# Shaping an antibody Fv against a bacterial DUF7660 domain-containing protein

Target sequence: MSGSDDLDELLERVNDEQSFIAFIQALGADFALERTMNEPLSPYGLGALGWENGSVDAFLEAAGAWAIDSSRLVGADVSSANVWQRCASILLAGKFYE

Starting Fv, with heavy (H:) and light (L:) chains each numbered sequentially: VH: EVQLVQSGAEVKKPGSSVKVSCKASGGRLRFLTLSWVRQAPGQGLEWMGVIIDILRIINYAQKFQGRVTITADESTSTAYMELSSLRSEDTAVYYCARSLRVRRFGGLAYWGQGTLVTVSS VL: NFMLTQPHSVSESPGKTVTISCTRSSGDIDDYHFQWYQQRPGSAPTTVIYEDDKRPSGVPDRFSGSIDSSSNSASLTISGLKTEDEADYYCQSHDYSIYNGVFGGGTKLTVL

Backbone model:
């Protein structure tokens, strides 16, 4: 598994409930994969796939923060008619938006 | 794991522009916050600007506002810094550096190898 | 808009302790974070302290960082000095914007 590269490609294809569910499952698998990898942590204590948040509250706080910050951008995800992709983007930000 | 590889050294004439590339390998540029920092010979480090790709935010140091342009190409995971109207005092090593955090200030955790730009007539 | 002031140079003997200061010109230091970078000649900087007082793995524990609210300054302390510690040291901080990284002028550490 290539990690965050695969997640961003999946995100680009999210356009309905089925692709959104597939994305959620891939995001969860990405976290699980990092926890089972036998790779040394970075010098800053981060795993190989780049998860910053390992608890539900930290994850949701990061996702919410990105949702707020990104909603202020002209022509960004808010201008998209694709709400499924917007929700997936918010969840993806929970991984790393610190 | 994420490595930053910069383009090679350049020699430029005063009044021209230079565009330095910074390729992120082992990860996607979209998930990174990258800063550009320069260092003139015998001088200190000078922050030039930052791109926060996931927010599509670019901020420049006031000293470089109007002369520096930072861009990104997601398809190649490559960021670019272009400095225009070059002068001899722009001779420096130019670094790209990845921030530890995307949102919060956590320092520049990983540095590219540097690109020497020499401005001479 | 702020500046970070470091001494131009410091020197000390092997085995001794040195402290390099980094004074912030404006803004309450408790609202910000500080990083310290080491740079040897011909090399890119490397992080020795991040987020005020944390060390990346691989950086010896004789390197430590601290904040002094009364002087509005951060400090890098290196105990048990070794000749390999001879380098330039830069502090870095930020303001309230998402990112606005500012470096101190740098301190040349000489180990005699």
């Amino acid at each position: 598994m290539s990690g965050s590269d695969d997640l961003d490609e999946l995100l680009e294809r999210v356009n309905d409930e089925q692709s959104f569910i597939a994305f959620i499952q891939a995001l969860g698998a990405d976290f699980a994969l990092e926890r089972t990898m036998n790779e040394p942590l970075s010098p800053y204590g981060l795993g190989a796939l780049g998860w910053e948040n390992g608890s539900v509250d930290a994850f949701l706080e990061a996702a919410g923060a990105w949702a707020i910050d990104s909603s202020r951008l002209v022509g960004a995800d808010v201008s998209s008619a694709n709400v499924w992709q917007r929700c997936a983007s918010i969840l993806l930000a929970g991984k790393f938006y610190e | 794991e994420v490595q930053l590889v910069q383009s090679g050294a350049e020699v430029k004439k005063p009044g021209s522009s230079v565009k330095v590339s910074c390729k992120a390998s082992g990860g996607r540029l979209r998930f990174l916050t990258l800063s550009w920092v320069r260092q003139a010979p015998g001088q200190g480090l000078e922050w030039m600007g930052v791109i926060i790709d996931i927010l599509r935010i670019i901020n420049y140091a006031q000293k470089f506002q109007g002369r520096v342009t930072i861009t990104a190409d997601e398809s190649t995971s490559t960021a670019y810094m272009e400095l225009s109207s070059l002068r001899s005092e722009d001779t420096a090593v130019y670094y790209c550096a990845r921030s530890l955090r995307v949102r919060r200030f956590g320092g520049l955790a990983y540095w590219g190898q540097g690109t020497l730009v020499t401005v001479s007539s | 808009n702020f500046m970070l002031t470091q001494p131009h140079s410091v020197s000390e003997s092997p085995g001794k302790t040195v402290t390099i200061s980094c004074t912030r010109s404006s803004g309450d230091i408790d609202d910000y974070h500080f990083q310290w970078y080491q740079q040897r000649p011909g090399s890119a900087p490397t992080t020795v302290i991040y987020e005020d007082d944390k060390r990346p793995s691989g950086v010896p524990d004789r390197f430590s960082g601290s904040i002094d609210s009364s002087s509005n300054s951060a400090s890098l302390t290196i105990s048990g000095l070794k000749t390999e510690d001879e380098a330039d040291y830069y502090c870095q901080s930020h303001d309230y914007s998402i990112y606005n990284g500012v470096f101190g002028g740098g301190t040349k550490l000489t180990v005699l």

The structures and binding effects described here are a computer model's predictions, presumably sensible but never measured.

## The heavy-chain loops and the target's acidic side chains

Variant 1 pairs H:p.Phe31Ile with H:p.Arg101Ala. H:Phe31 rests against the target's Asp8, Leu92 and Phe96 (target residues carry no prefix), while H:Arg101 forms a salt bridge with Glu52 and touches Glu98. Is this a gain-of-affinity pair?

Result: No, it reduces predicted affinity. Isoleucine keeps only Phe96, and alanine only Glu98. The lost charge pairing and the sparser packing could each be responsible.

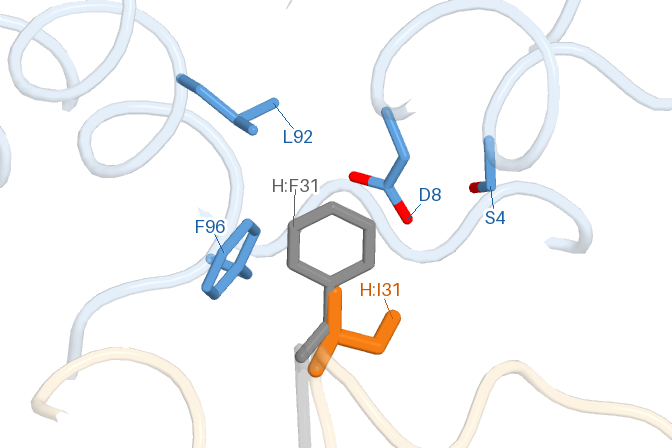
H:p.Phe31Ile near Asp8, Leu92 and Phe96, with the old side chain gray, the new one orange and target residues blue. Only one of the repeated predictions is pictured each time, with dashes for its possible hydrogen bonds; only those that persist from model to model count as bonds in the text.

Variant 2 combines H:p.Arg28Ala and H:p.Ile54Met. The arginine touches Asp5 and pairs with Asp8, and the isoleucine lies against Trp66 and Phe96. Do these substitutions damage binding?

Result: They don't; predicted binding improves, and this becomes the template, the design that subsequent variants build on. H:Ala28 merely grazes Asp5, but H:Met54 adds Tyr97 and a backbone hydrogen bond to Trp66. Meanwhile, H:Arg103 switches its salt bridge from Glu61 to Asp69. Flexible methionine may fit the aromatic patch better, though its effect isn't isolated.

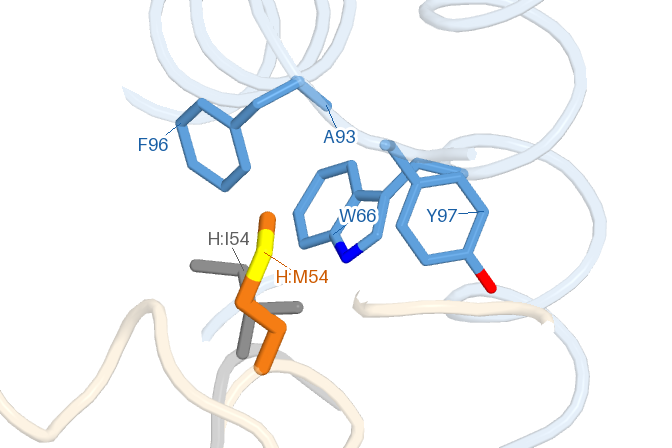
H:p.Ile54Met among Trp66, Ala93, Phe96 and Tyr97.

Variant 3 makes H:p.Arg101Gly and H:p.Val102Ile in CDR-H3. The arginine pairs with Glu52, while the valine contacts Phe96 and Tyr97 and shares a backbone hydrogen bond with Glu98. In which direction does this push binding?

Result: Sharply downward, in the prediction. The backbone bond and the salt bridge both go, although H:Arg98 picks up Glu52. Glycine may leave the loop too floppy, besides removing a charge.

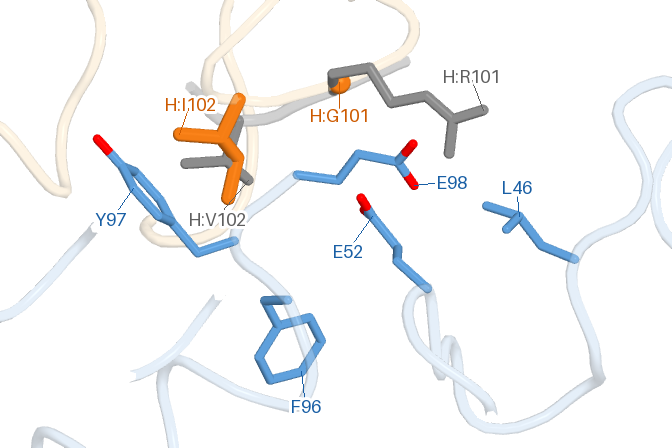
H:p.Arg101Gly and H:p.Val102Ile beside Glu52, Phe96, Tyr97 and Glu98.

Variant 4 carries H:p.Arg30Ile and H:p.Arg103Phe. H:Arg30 pairs with Asp8. H:Arg103 pairs with Asp69, leans on Tyr97 and hydrogen-bonds to Glu98, backbone to backbone. Does this reduce how well the binder holds on?

Result: Yes, the predicted hold is greatly reduced. No reliable pose emerges, so the new contacts are unknown. Uncharged, greasy side chains are plausibly poor partners for these aspartates.

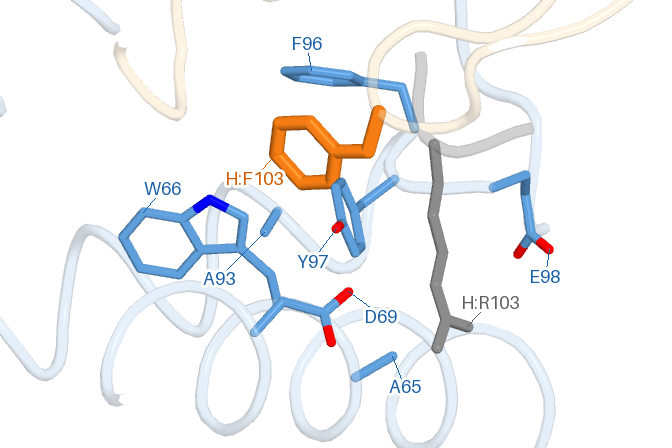
H:p.Arg103Phe laid onto the template's pose, near Asp69, Tyr97 and Glu98.

## CDR-H2 and its surroundings

Variant 5 introduces H:p.Asp53Gly and H:p.Ile57Leu, where neither original residue touches the target consistently. Could they cost the binder some grip?

Result: No, the modelled grip tightens, and both join the template. Neither new residue makes a steady contact here, so contacts don't explain the gain. Removing a negative charge near an acidic target, or letting the loop bend differently, might help.

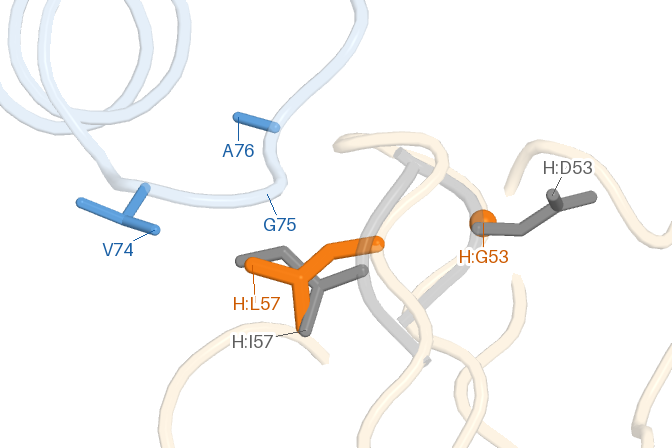
H:p.Asp53Gly and H:p.Ile57Leu with Val74, Gly75 and Ala76.

Variant 6 joins H:p.Arg30Lys, at a CDR-H1 partner of Asp8, to H:p.Leu55Trp, whose leucine nestles against Asp69, Ser70 and Leu73. How is the thermodynamic favourability of binding affected?

Result: It is predicted to drop steeply. Lysine preserves the salt bridge. Tryptophan trades Asp69 and Ser70 for Tyr97 and a backbone bond with Asp77, and H:Val102 loses Phe96. The bulky ring may be unsettling the nearby packing.

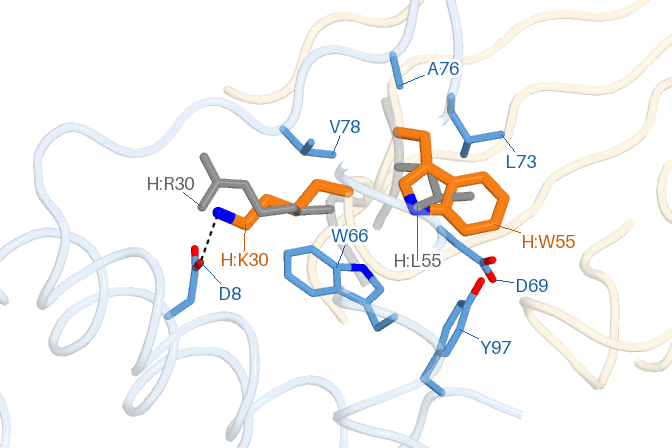
H:p.Arg30Lys and H:p.Leu55Trp with Asp8, Asp69, Leu73 and Tyr97.

## The Tyr44 pocket and the Phe96 patch

Variant 7 brings H:p.Ala109Leu and L:p.Pro56Trp. The alanine touches Tyr44 and hydrogen-bonds to it through its own backbone, and the proline sits against Pro43 and Tyr44. Do these substitutions gain affinity?

Result: No, computed affinity falls a long way. Both still touch Tyr44, but that hydrogen bond and the proline's Pro43 contact vanish, and H:Arg101 lets go of Glu52. The larger side chains probably crowd the pocket.

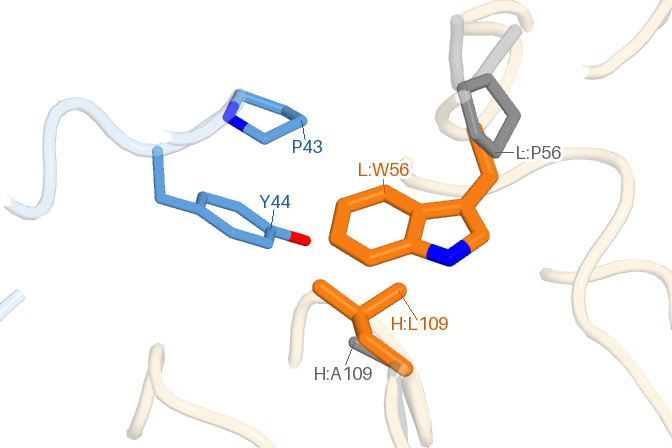
H:p.Ala109Leu and L:p.Pro56Trp around Pro43 and Tyr44, with the template laid onto the variant's pose.

Variant 8 couples H:p.Gly26Trp with H:p.Val102Ile. The glycine only brushes Met1, and the valine meets Phe96, Tyr97 and the Glu98 backbone. Is binding damaged?

Result: It isn't; predicted binding is roughly stable, and the template stays. Tryptophan finds no lasting contact, while isoleucine keeps the aromatic contacts without the backbone bond. This tolerance suggests that H:p.Arg101Gly was the main problem in variant 3.

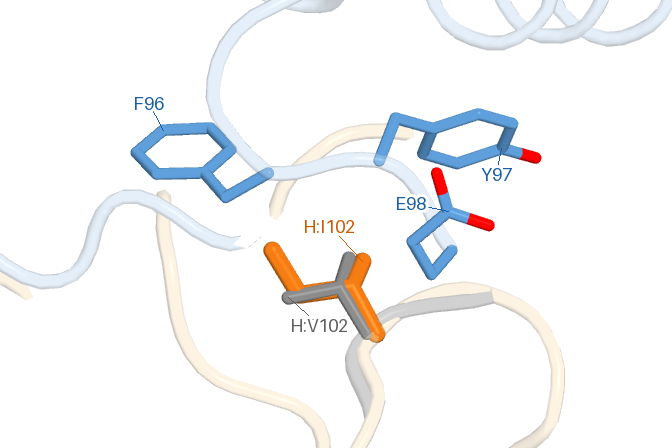
H:p.Val102Ile beside Phe96, Tyr97 and Glu98.

## The surfaces around Asp77 and Asp8

Variant 9 makes H:p.Leu55Arg and H:p.Arg56Tyr. The leucine lies along Asp69, Ser70 and Leu73, and the arginine touches Asp77. Which way does this push binding?

Result: Far downward, by prediction. The binder cannot be placed with confidence, leaving no contacts to interpret. One possibility is that H:55 needs compact, nonpolar packing despite the acids nearby.

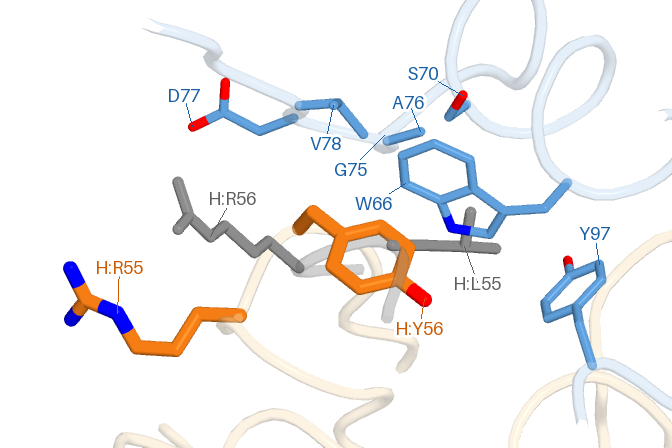
H:p.Leu55Arg and H:p.Arg56Tyr laid onto the template's pose, near Trp66, Ser70 and Asp77.

Variant 10 applies H:p.Leu55Lys and H:p.Arg56Ser to the same residues, which face the stretch from Asp69 to Asp77. Does the binder hold on less well?

Result: Yes, the modelled hold is much weaker. The pose shifts, with lysine skimming Asp77 and serine meeting Ser70. H:Met54 loses its bond to Trp66, and H:Arg101 its bridge to Glu52. Leucine looks hard to replace, although each replacement comes with another substitution.

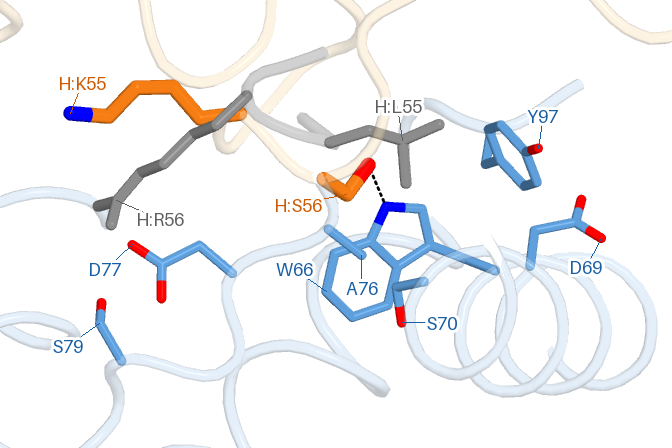
H:p.Leu55Lys and H:p.Arg56Ser with Trp66, Asp69, Ser70 and Asp77.

Variant 11 combines H:p.Phe31Asn and L:p.Pro56Val. The phenylalanine contacts Asp8, Leu92 and Phe96, and the proline contacts Pro43 and Tyr44. Could this loosen the grip?

Result: No, the predicted grip stays about as before, and the template is kept. Asparagine retains Phe96 and hydrogen-bonds to Asp8, perhaps offsetting the lost ring in a way isoleucine cannot. Valine, close to proline in size, preserves its contacts.

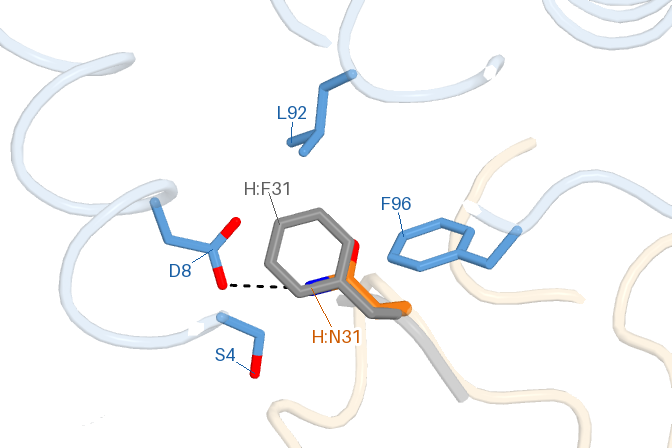
H:p.Phe31Asn near Ser4, Asp8, Leu92 and Phe96.

## CDR-H3 and the light chain, around Tyr44 and Glu52

Variant 12 carries H:p.Leu100Lys and H:p.Ala109Tyr. Both original residues press against Tyr44, with alanine adding its backbone hydrogen bond. What happens to the favourability of binding?

Result: It goes down markedly in the model. Lysine scarcely reaches Tyr44 and Glu52, and tyrosine touches Tyr44 without the hydrogen bond. H:Arg103 and H:Arg104 lose their backbone bonds with Glu98, suggesting that changes at the loop's base travel along it.

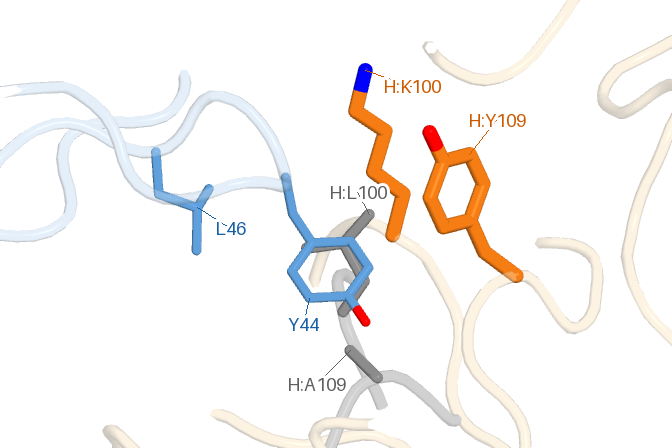
H:p.Leu100Lys and H:p.Ala109Tyr beside Tyr44 and Leu46.

Variant 13 replaces the same neighbours of Tyr44 through H:p.Leu100Ser and H:p.Ala109Tyr. Is this a gain-of-affinity combination?

Result: No, expected affinity is far lower. Tyrosine keeps the backbone bond this time, but serine leaves Tyr44, and H:Arg104 loses its Glu98 salt bridge. The bond alone seems insufficient, and either leucine's absence or tyrosine's bulk could be to blame.

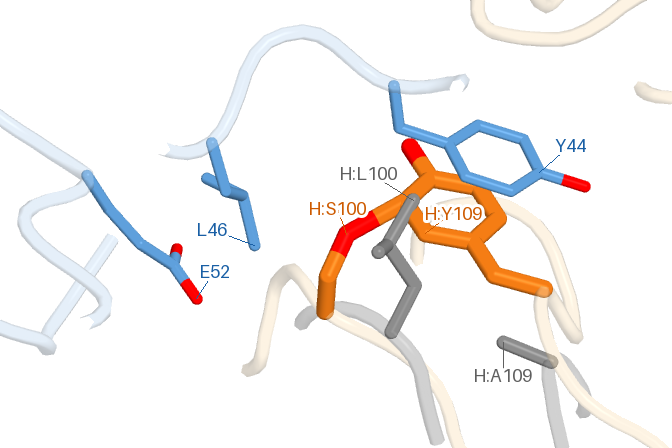
H:p.Leu100Ser and H:p.Ala109Tyr beside Tyr44, Leu46 and Glu52.

Variant 14 pairs H:p.Phe31His with H:p.Val102Arg. The phenylalanine touches Asp8, Leu92 and Phe96, and the valine meets Phe96, Tyr97 and the Glu98 backbone. Does binding suffer?

Result: It doesn't; predicted binding improves, and both enter the template. Histidine keeps Phe96 and hydrogen-bonds to Asp8. Arginine gives up the backbone bond but stays against Phe96 and Tyr97 while bridging to Glu52. Each adds a polar interaction while retaining packing, so either could drive the gain.

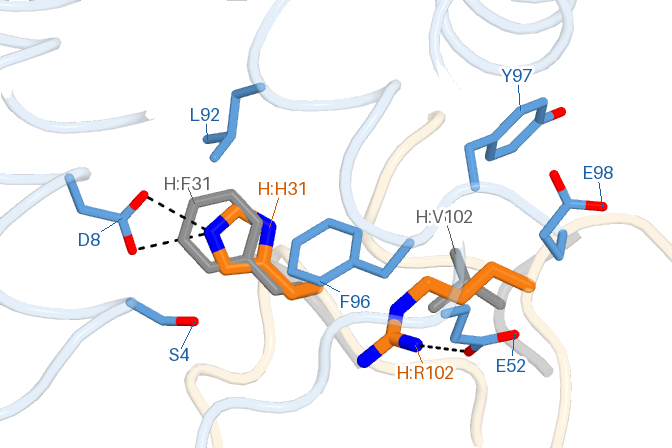
H:p.Phe31His and H:p.Val102Arg with Asp8, Glu52, Phe96 and Tyr97.

Variant 15 makes L:p.Tyr50Val and L:p.Pro56Met. The framework tyrosine flanks Tyr44, and the proline touches Pro43 and Tyr44. In which direction does binding move?

Result: Strongly downward, as computed. Both replacements reach Tyr44, but methionine misses Pro43, H:Arg101 loses Glu52, and H:Arg104 loses its backbone bond with Glu98. The original residues may help set the angle at which the target docks.

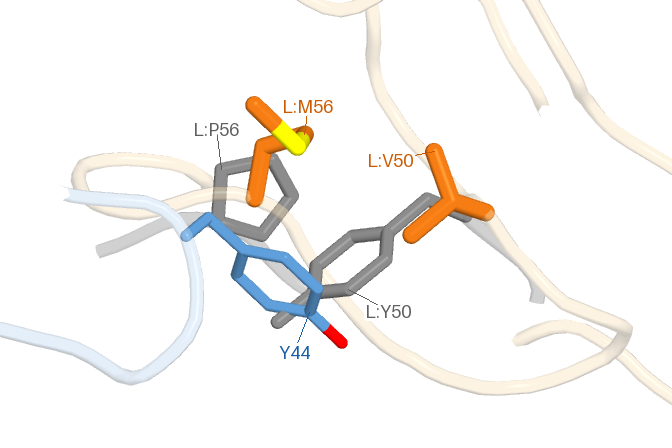
L:p.Tyr50Val and L:p.Pro56Met around Tyr44, with the template laid onto the variant's pose.

## The whole interface

The best design is variant 14, predicted to bind far better than the start, with a confidently modelled interface. It carries H:p.Arg28Ala, H:p.Phe31His, H:p.Asp53Gly, H:p.Ile54Met, H:p.Ile57Leu and H:p.Val102Arg.

Its sequence: VH: EVQLVQSGAEVKKPGSSVKVSCKASGGALRHLTLSWVRQAPGQGLEWMGVIIGMLRLINYAQKFQGRVTITADESTSTAYMELSSLRSEDTAVYYCARSLRRRRFGGLAYWGQGTLVTVSS VL: NFMLTQPHSVSESPGKTVTISCTRSSGDIDDYHFQWYQQRPGSAPTTVIYEDDKRPSGVPDRFSGSIDSSSNSASLTISGLKTEDEADYYCQSHDYSIYNGVFGGGTKLTVL

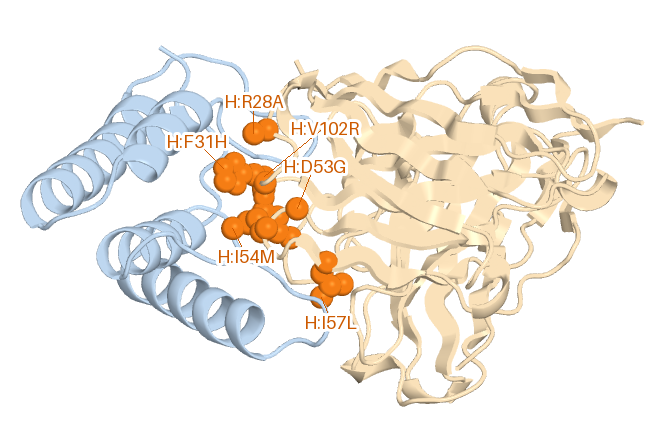
The final complex, with the target pale blue, the binder pale orange and side chains that differ from the start as orange spheres.

The predictions favor positive charge facing this target's acids: arginines at H:101 to H:104 for Glu52, Glu61 and Glu98, backed by backbone bonds to Glu98. Asp8 is served by H:Arg30 and a hydrogen-bonding side chain at H:31, while the arginine at H:28 appears dispensable.

In CDR-H2 they favor mid-sized nonpolar side chains following H:Gly53. In the final model, H:Met54 lies against Trp66, Ala93, Phe96 and Tyr97, H:Leu55 against Asp69 and Ser70, and H:Leu57 against Leu73, Gly75 and Ala76.

Around Pro43 and Tyr44, they favor the original pocket of H:Leu100, H:Ala109, H:Tyr110, L:Thr47, L:Tyr50, L:Pro56 and L:Ser57, with valine apparently tolerated at L:56.

Because substitutions come in pairs, individual blame is inferred. Still, the predictions argue against removing the arginines at H:101 and H:103, placing bulk or positive charge at H:55, making H:100 polar, shrinking L:50, or putting large side chains at H:109 and L:56.